Reading a nanobody's interface with RPABC1

The target is RPABC1, a subunit of DNA-directed RNA polymerases I, II and III.

Target sequence: MDDEAETYKLWRIRKTVLQMCHDRGYLVSQDELDQSLEQFKGVFGDKPSEGKPARSQLIVMVAHNDDPTDTLIVQFPDNPKIGVDPIKGFFKKMQGDAKNARIPHSILVVQIGLTPAARELIGELQNKKFSFEVFLESELLINITEHHLVPKHVILTPEEKQELLNR

Starting nanobody, numbered sequentially: QVQLQESGGGLVQPGGSLRLSCAASGSIFSNYFLGWYRQAPGKQRELVAAIQIGGITRYADSVKGRFTISRDNAKNTVYLQMNSLKPEDTAVYYCTAFNVEEFRRYWGQGTQVTVSS

Modelled complex:
Amino acid sequence: MDDEAETYKLWRIRKTVLQMCHDRGYLVSQDELDQSLEQFKGVFGDKPSEGKPARSQLIVMVAHNDDPTDTLIVQFPDNPKIGVDPIKGFFKKMQGDAKNARIPHSILVVQIGLTPAARELIGELQNKKFSFEVFLESELLINITEHHLVPKHVILTPEEKQELLNR
Amino acid sequence: QVQLQESGGGLVQPGGSLRLSCAASGSIFSNYFLGWYRQAPGKQRELVAAIQIGGITRYADSVKGRFTISRDNAKNTVYLQMNSLKPEDTAVYYCTAFNVEEFRRYWGQGTQVTVSS
């Protein structure tokens, strides 16, 4: 895929992600929702083959309108198929510390998918109350009406997993 | 490590203007979400304005059209221009920077803004 097509793809995906965050009640400005392709190029570049943008620069961080402590981070991992090591890296950053609040929720926009080990690890992180929703880029490109954007992977919360184990 | 220091607060009459500055001791380039929060007595700290990666701005509804956030990369400084100030804007204003690579947020010490006749 050439740089022009890839740039258009990344712009569309990020625009869809911002709309999804807005629809979930997160604070997103109208200027972010209405960002044109030319504005996107001005901010992020138009040569993704040269790292303009790097996928890491496409990150979205939003707080919920009703609860400013409810922070959602949308990440664009570089690995086409996400293994265990990237998930561990994200988890380490999201844990927080004495000075930084824990970030328990993330959306991962992935190119190909997850390895089985990575999927298992994400499930285990639910026991520590960390959630990773996963969307394929292809799902975000199909101009799906606003009611079709559903994560492929439903990760059980610790409470849900405990309920299943008690049966 | 980034240290942030706010300045420019003070006492102003309703309808007046103030410009807050936030000087950073470290680089606050394109890898940071930058913003201003405020906290009135007895209330939670709330977002006032933010600059997203790439320069797109975001404002709380209560300040849209009156406040403008900006940055000067050469001076490593973030500004908040506050116009048409109201008594409801009285608060301590905090500068913040969030490093997107480290997932770390830095806060300034705060500067008092008081809007009163």

All structures and outcomes here are computed predictions about the binding interface, not measurements.

Q: What does the CDR3 swap R105W do to the starting design?

A: The modelled interface deteriorates. Tryptophan reaches target M61 and hydrogen-bonds to T71, but the backbone hydrogen bonds from binder 105 to target N100 and binder E101 to target K93 disappear, which may outweigh the new contacts. The starting design remains the current lead.

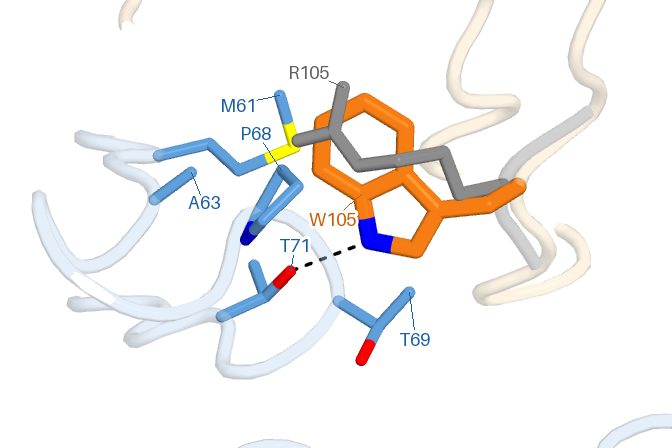
R105W near target M61 and T71, with the old binder overlaid on the new pose (old side chain gray, new orange, target blue). Each close-up shows one of several predicted models, with close polar atoms joined by dashes; some don't hold up in repeat predictions, and the text doesn't count them.

Q: How does E102T, also in CDR3, fare?

A: It brings a predicted gain and becomes the current lead. Both side chains only graze target K93, and binder F33 loses touch with target V60, so the contacts do not explain the result.

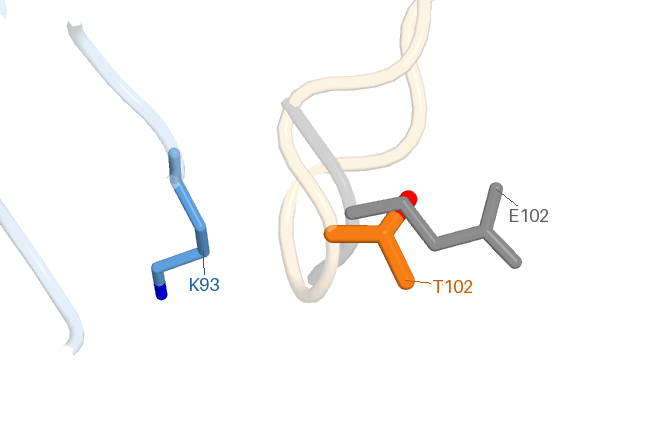
E102T beside target K93.

Q: What follows from Y59F in CDR2?

A: The prediction holds steady, and the swap is dropped. Either ring only brushes target L27, suggesting that the tyrosine hydroxyl contributes little.

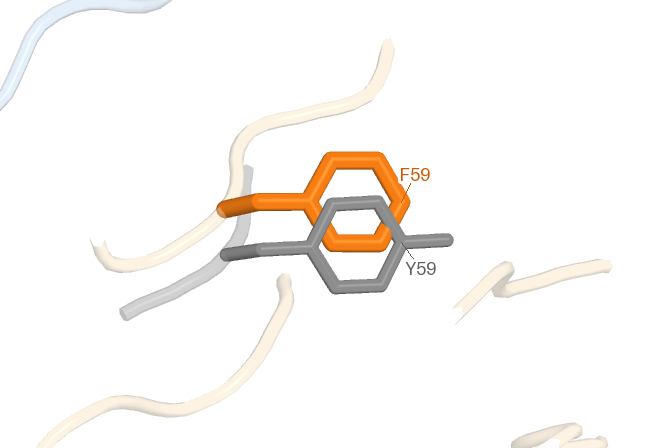
Y59F, with no target residue near enough to draw.

Q: What about I56V + E101D + R105W, across CDR2 and CDR3?

A: The modelled interface is about level, so the current lead stays. Valine still rests against target E32, and aspartate preserves the backbone bond to target K93. This time W105 meets target M61 while keeping its backbone bond to N100. Individual effects could be small or could cancel.

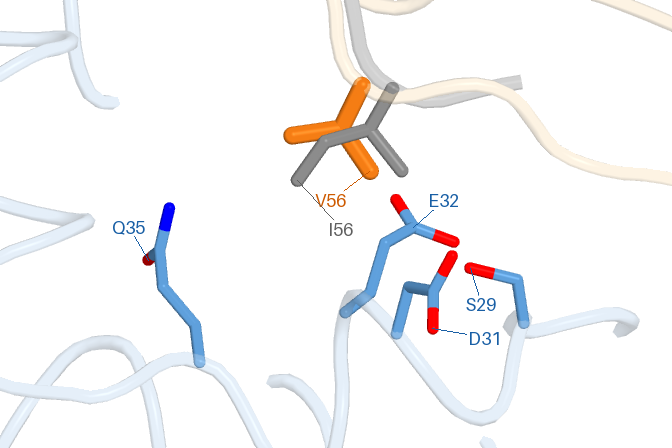
I56V near target S29, E32 and Q35.

Q: How does Q52W + E101W + R104E, in the same two loops, compare?

A: The predicted loss is large, and the mutant has no reliable placement. Binder R104 had formed a salt bridge with target D97, which glutamate would be expected to repel. Bulky tryptophans also replace Q52, near target E32, and E101, whose backbone bonded to target K93, so the cause remains open.

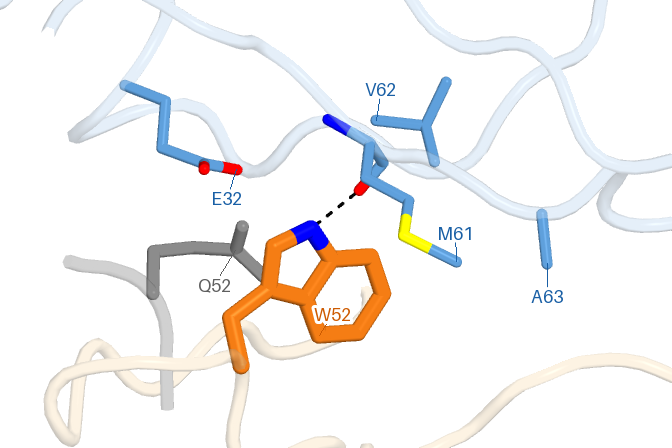
Q52W near target E32 and M61.

Q: And F98L + R104K + R105W, all in CDR3?

A: The modelled interface deteriorates sharply, again without a trustworthy pose. Binder F98 had lain against target M61, I73 and I103, a hydrophobic patch that leucine may fill less well. Lysine keeps the charge at 104 but changes its geometry. No single swap can be blamed.

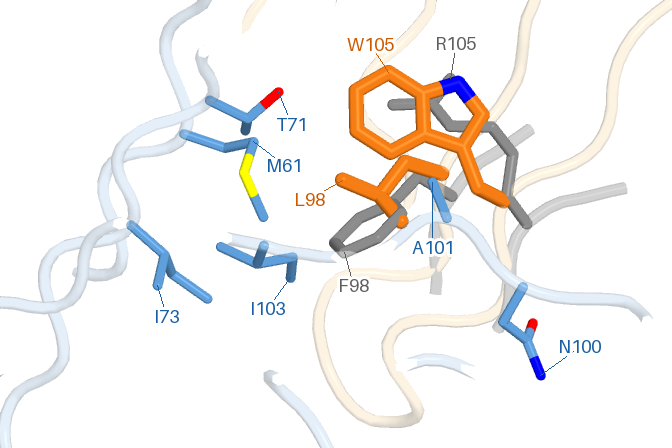
R105W and F98L near target M61, I73, N100 and I103.

Q: What happens with R58Y in CDR2?

A: A predicted loss results. Arginine touched target L27 and S29, formed a salt bridge with E32 and hydrogen-bonded to the backbone of M61. Tyrosine retains only the L27 contact. Binder Q52 picks up a bond to that backbone, apparently without making up the difference.

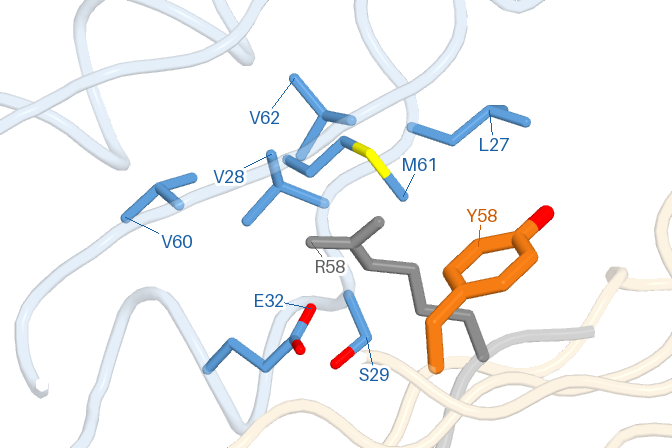
R58Y near target L27, S29, E32 and M61.

Q: How does R58L do at the same position?

A: Here too the modelled interface deteriorates. Leucine keeps only target S29, although binder Q52 again bonds to target M61 and binder I53 reaches target Q57. Together, the two mutants suggest that hydrophobic bulk cannot replace arginine's charge and hydrogen bonding.

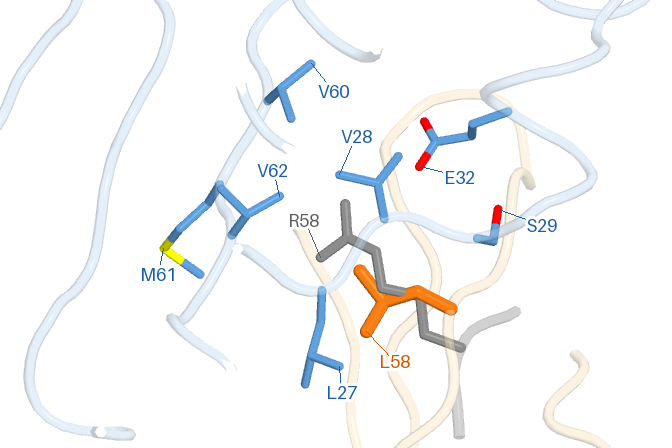
R58L near target L27, S29, E32 and M61.

Q: What comes of I53G + G54D + Y59F, all in CDR2?

A: There is a large predicted loss. These positions had only faint target contacts, yet the pose shifts and binder E101 loses its bond to target K93, while binder K64 gains a salt bridge with target D31. Y59F alone was neutral, so moving the glycine and adding a charge may have reshaped the loop.

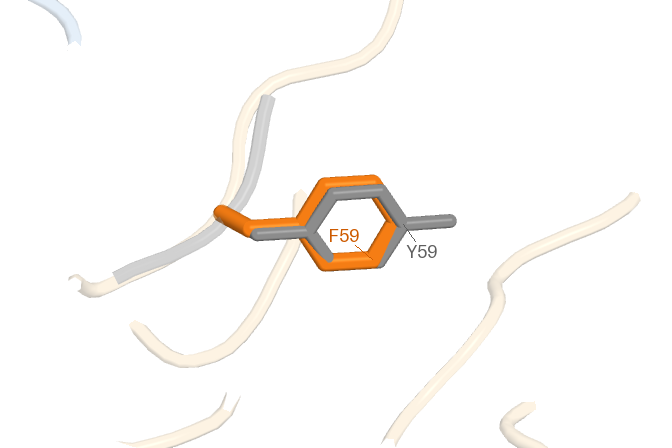
Y59F, with the old binder overlaid on the new pose and no target residue near enough to draw.

Q: What is the effect of F103L in CDR3?

A: The swap gives a predicted loss. Phenylalanine spanned target I59, I73, K93 and M94, whereas leucine reaches only I73 and K93. Binder F98 also loses target I103. This largely hydrophobic site seems to need the broader ring.

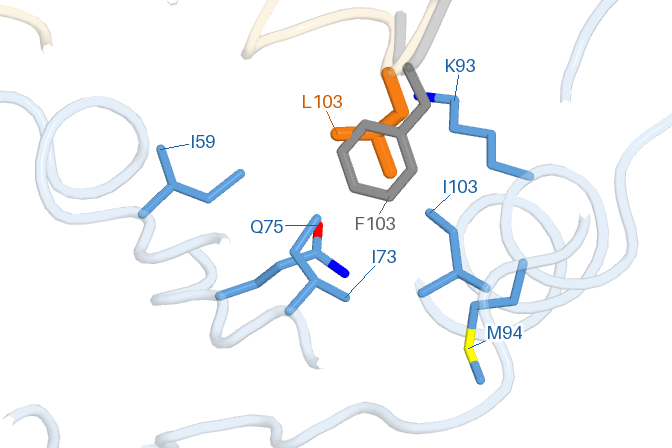
F103L among target I59, I73, K93 and M94.

Q: How does F33Y + R58S + F98S, with a swap in each CDR, turn out?

A: The modelled interface deteriorates. The pose moves, Y33 loses target I59, S58 gives up the bonds to target E32 and M61, and S98 no longer reaches target I73 or I103. This fits the earlier losses at 58, though each swap may contribute.

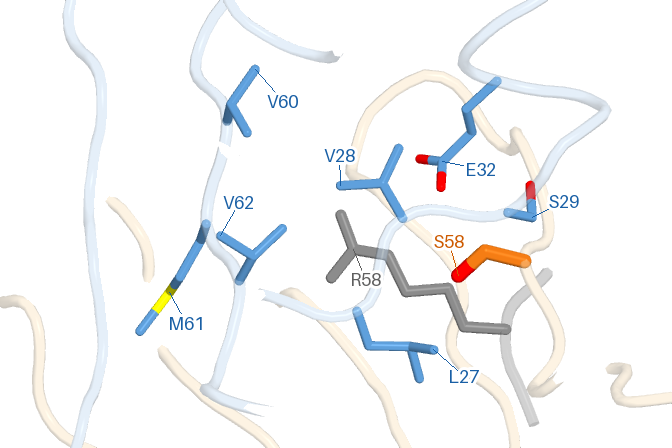
R58S near target S29, E32 and M61.

Q: What does T57L in CDR2 change?

A: The modelled interface improves, making this mutant the current lead. The bond to target S29 survives, as it uses the binder's backbone. Binder R58 gains a hydrogen bond to the backbone of target L27, and binder R104 no longer sits close to the like-charged target K99. The benefit may be indirect, though both changes also appeared with the neutral I56V + E101D + R105W.

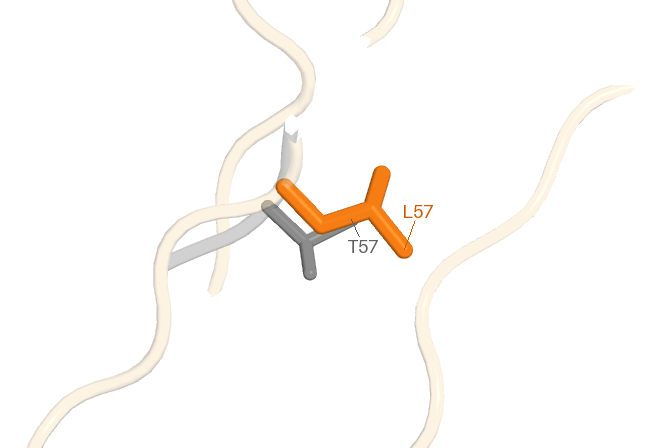
T57L, with no target residue near enough to draw.

Q: Where does I56V + Y59H + F103R, in CDR2 and CDR3, land?

A: The predicted loss is severe, with no dependable pose. Binder I56 had touched target E32, and Y59 had grazed target L27. The likeliest cause, though not isolated, is placing arginine's charge where F103 nestled among target I59, I73, M94 and I103, beside the positive K93.

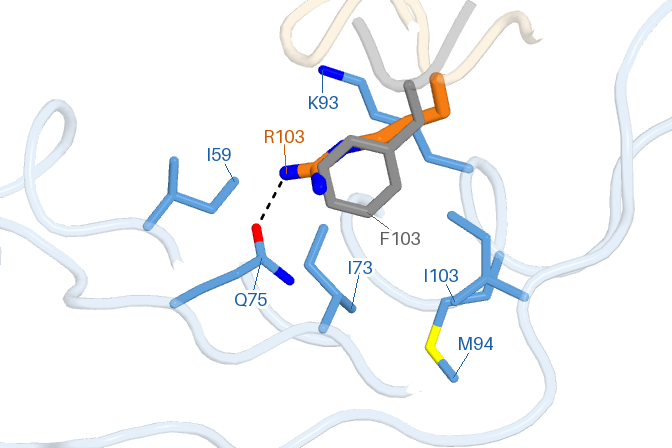
F103R among target I59, I73, K93, M94 and I103.

Q: What results from F29S + V100Y + R105W, in CDR1 and CDR3?

A: A predicted gain makes this the current lead. Binder position 29 has no steady target contact either way, and Y100 meets target I59 as valine did. W105 adds target M61 while keeping its backbone bond to N100, though binder R58 loses target S29. Extra aromatic coverage may help, but R105W alone was unfavorable earlier, and no swap earns individual credit.

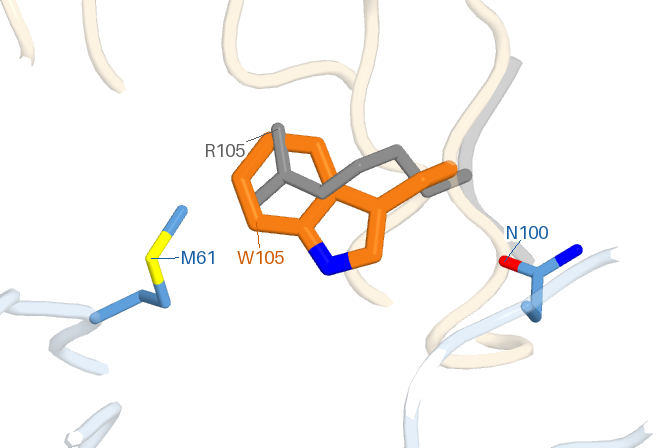
R105W beside target M61 and N100.

Q: How about F33L + F98I + Y100I, again in CDR1 and CDR3?

A: The modelled interface deteriorates greatly. L33 and I98 still touch target M61, and I100 touches target I59, but position 98 loses target I73 and I103. Binder F103 also loses I103, and binder Q52 loses a hydrogen bond to target E32. The smaller aliphatic side chains probably leave the patch underfilled.

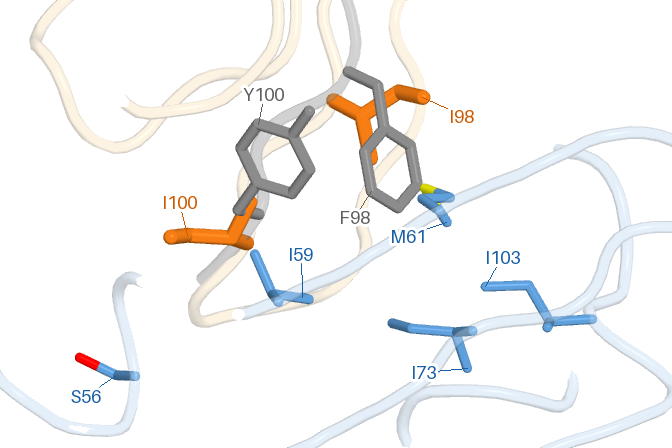
F98I and Y100I near target I59, M61, I73 and I103.

Q: What does L34M in CDR1 do?

A: The prediction is essentially unchanged, and the current lead stands. Neither side chain makes steady contact with the target, which may be why.

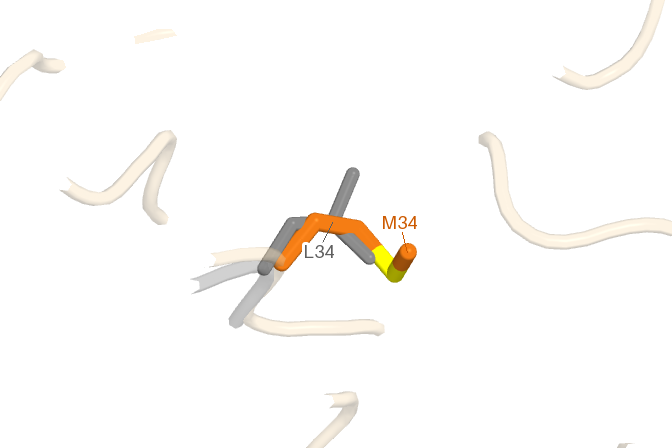
L34M, with no target residue near enough to draw.

Q: How does Q52K + Y59F + R104Y, in CDR2 and CDR3, perform?

A: It yields a predicted loss. K52 turns a hydrogen bond with target E32 into a salt bridge, while Y104 makes the opposite trade at target D97, and F59 drifts from target L27. Binder R58 regains target S29 but loses its bond to M61, and framework residues Q44 and L47 lose target P68 and L27. The new charge pair apparently does not offset these losses.

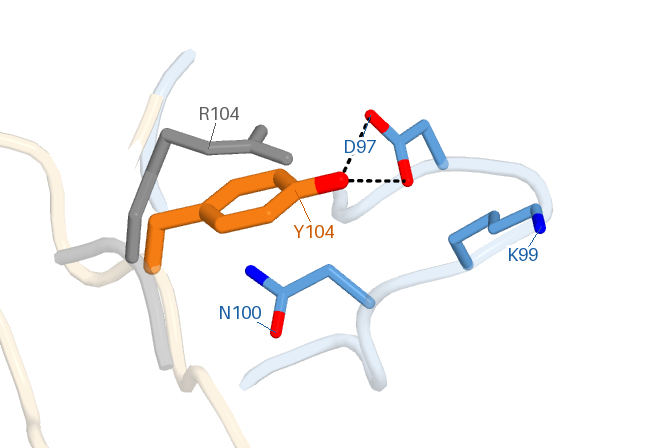
R104Y near target D97, K99 and N100.

The best design overall carries F29S + T57L + V100Y + E102T + R105W, a large predicted gain over the start, with a confidently modelled interface.

Final sequence: QVQLQESGGGLVQPGGSLRLSCAASGSISSNYFLGWYRQAPGKQRELVAAIQIGGILRYADSVKGRFTISRDNAKNTVYLQMNSLKPEDTAVYYCTAFNYETFRWYWGQGTQVTVSS

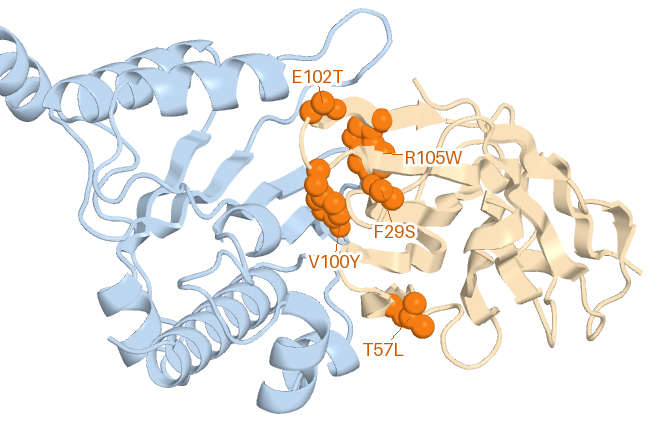
The final complex, with the target pale blue, the binder pale orange and the changed side chains as orange spheres.

The predictions favor aromatic coverage of the target's hydrophobic surface around I59, M61, I73, M94 and I103. Binder F103 and F98 sit at its center, with F33, Y100 and W105 alongside. The evidence is most direct for F103, since F98 was only changed with other residues.

Around that surface, they favor arginine at binder 58, pairing with target E32 and bonding to the M61 backbone, and, less certainly, arginine at 104 opposite target D97. The backbone bonds from binder 101 and 105 to target K93 and N100 also appear worth preserving. Leucine at 57 and threonine at 102 each help in the model, without evident new side-chain contacts.

The predictions disfavor shrinking the central rings, putting charge among them, removing either arginine or remodelling binder 53 and 54 together, while conservative swaps at 34 and 59 make little difference.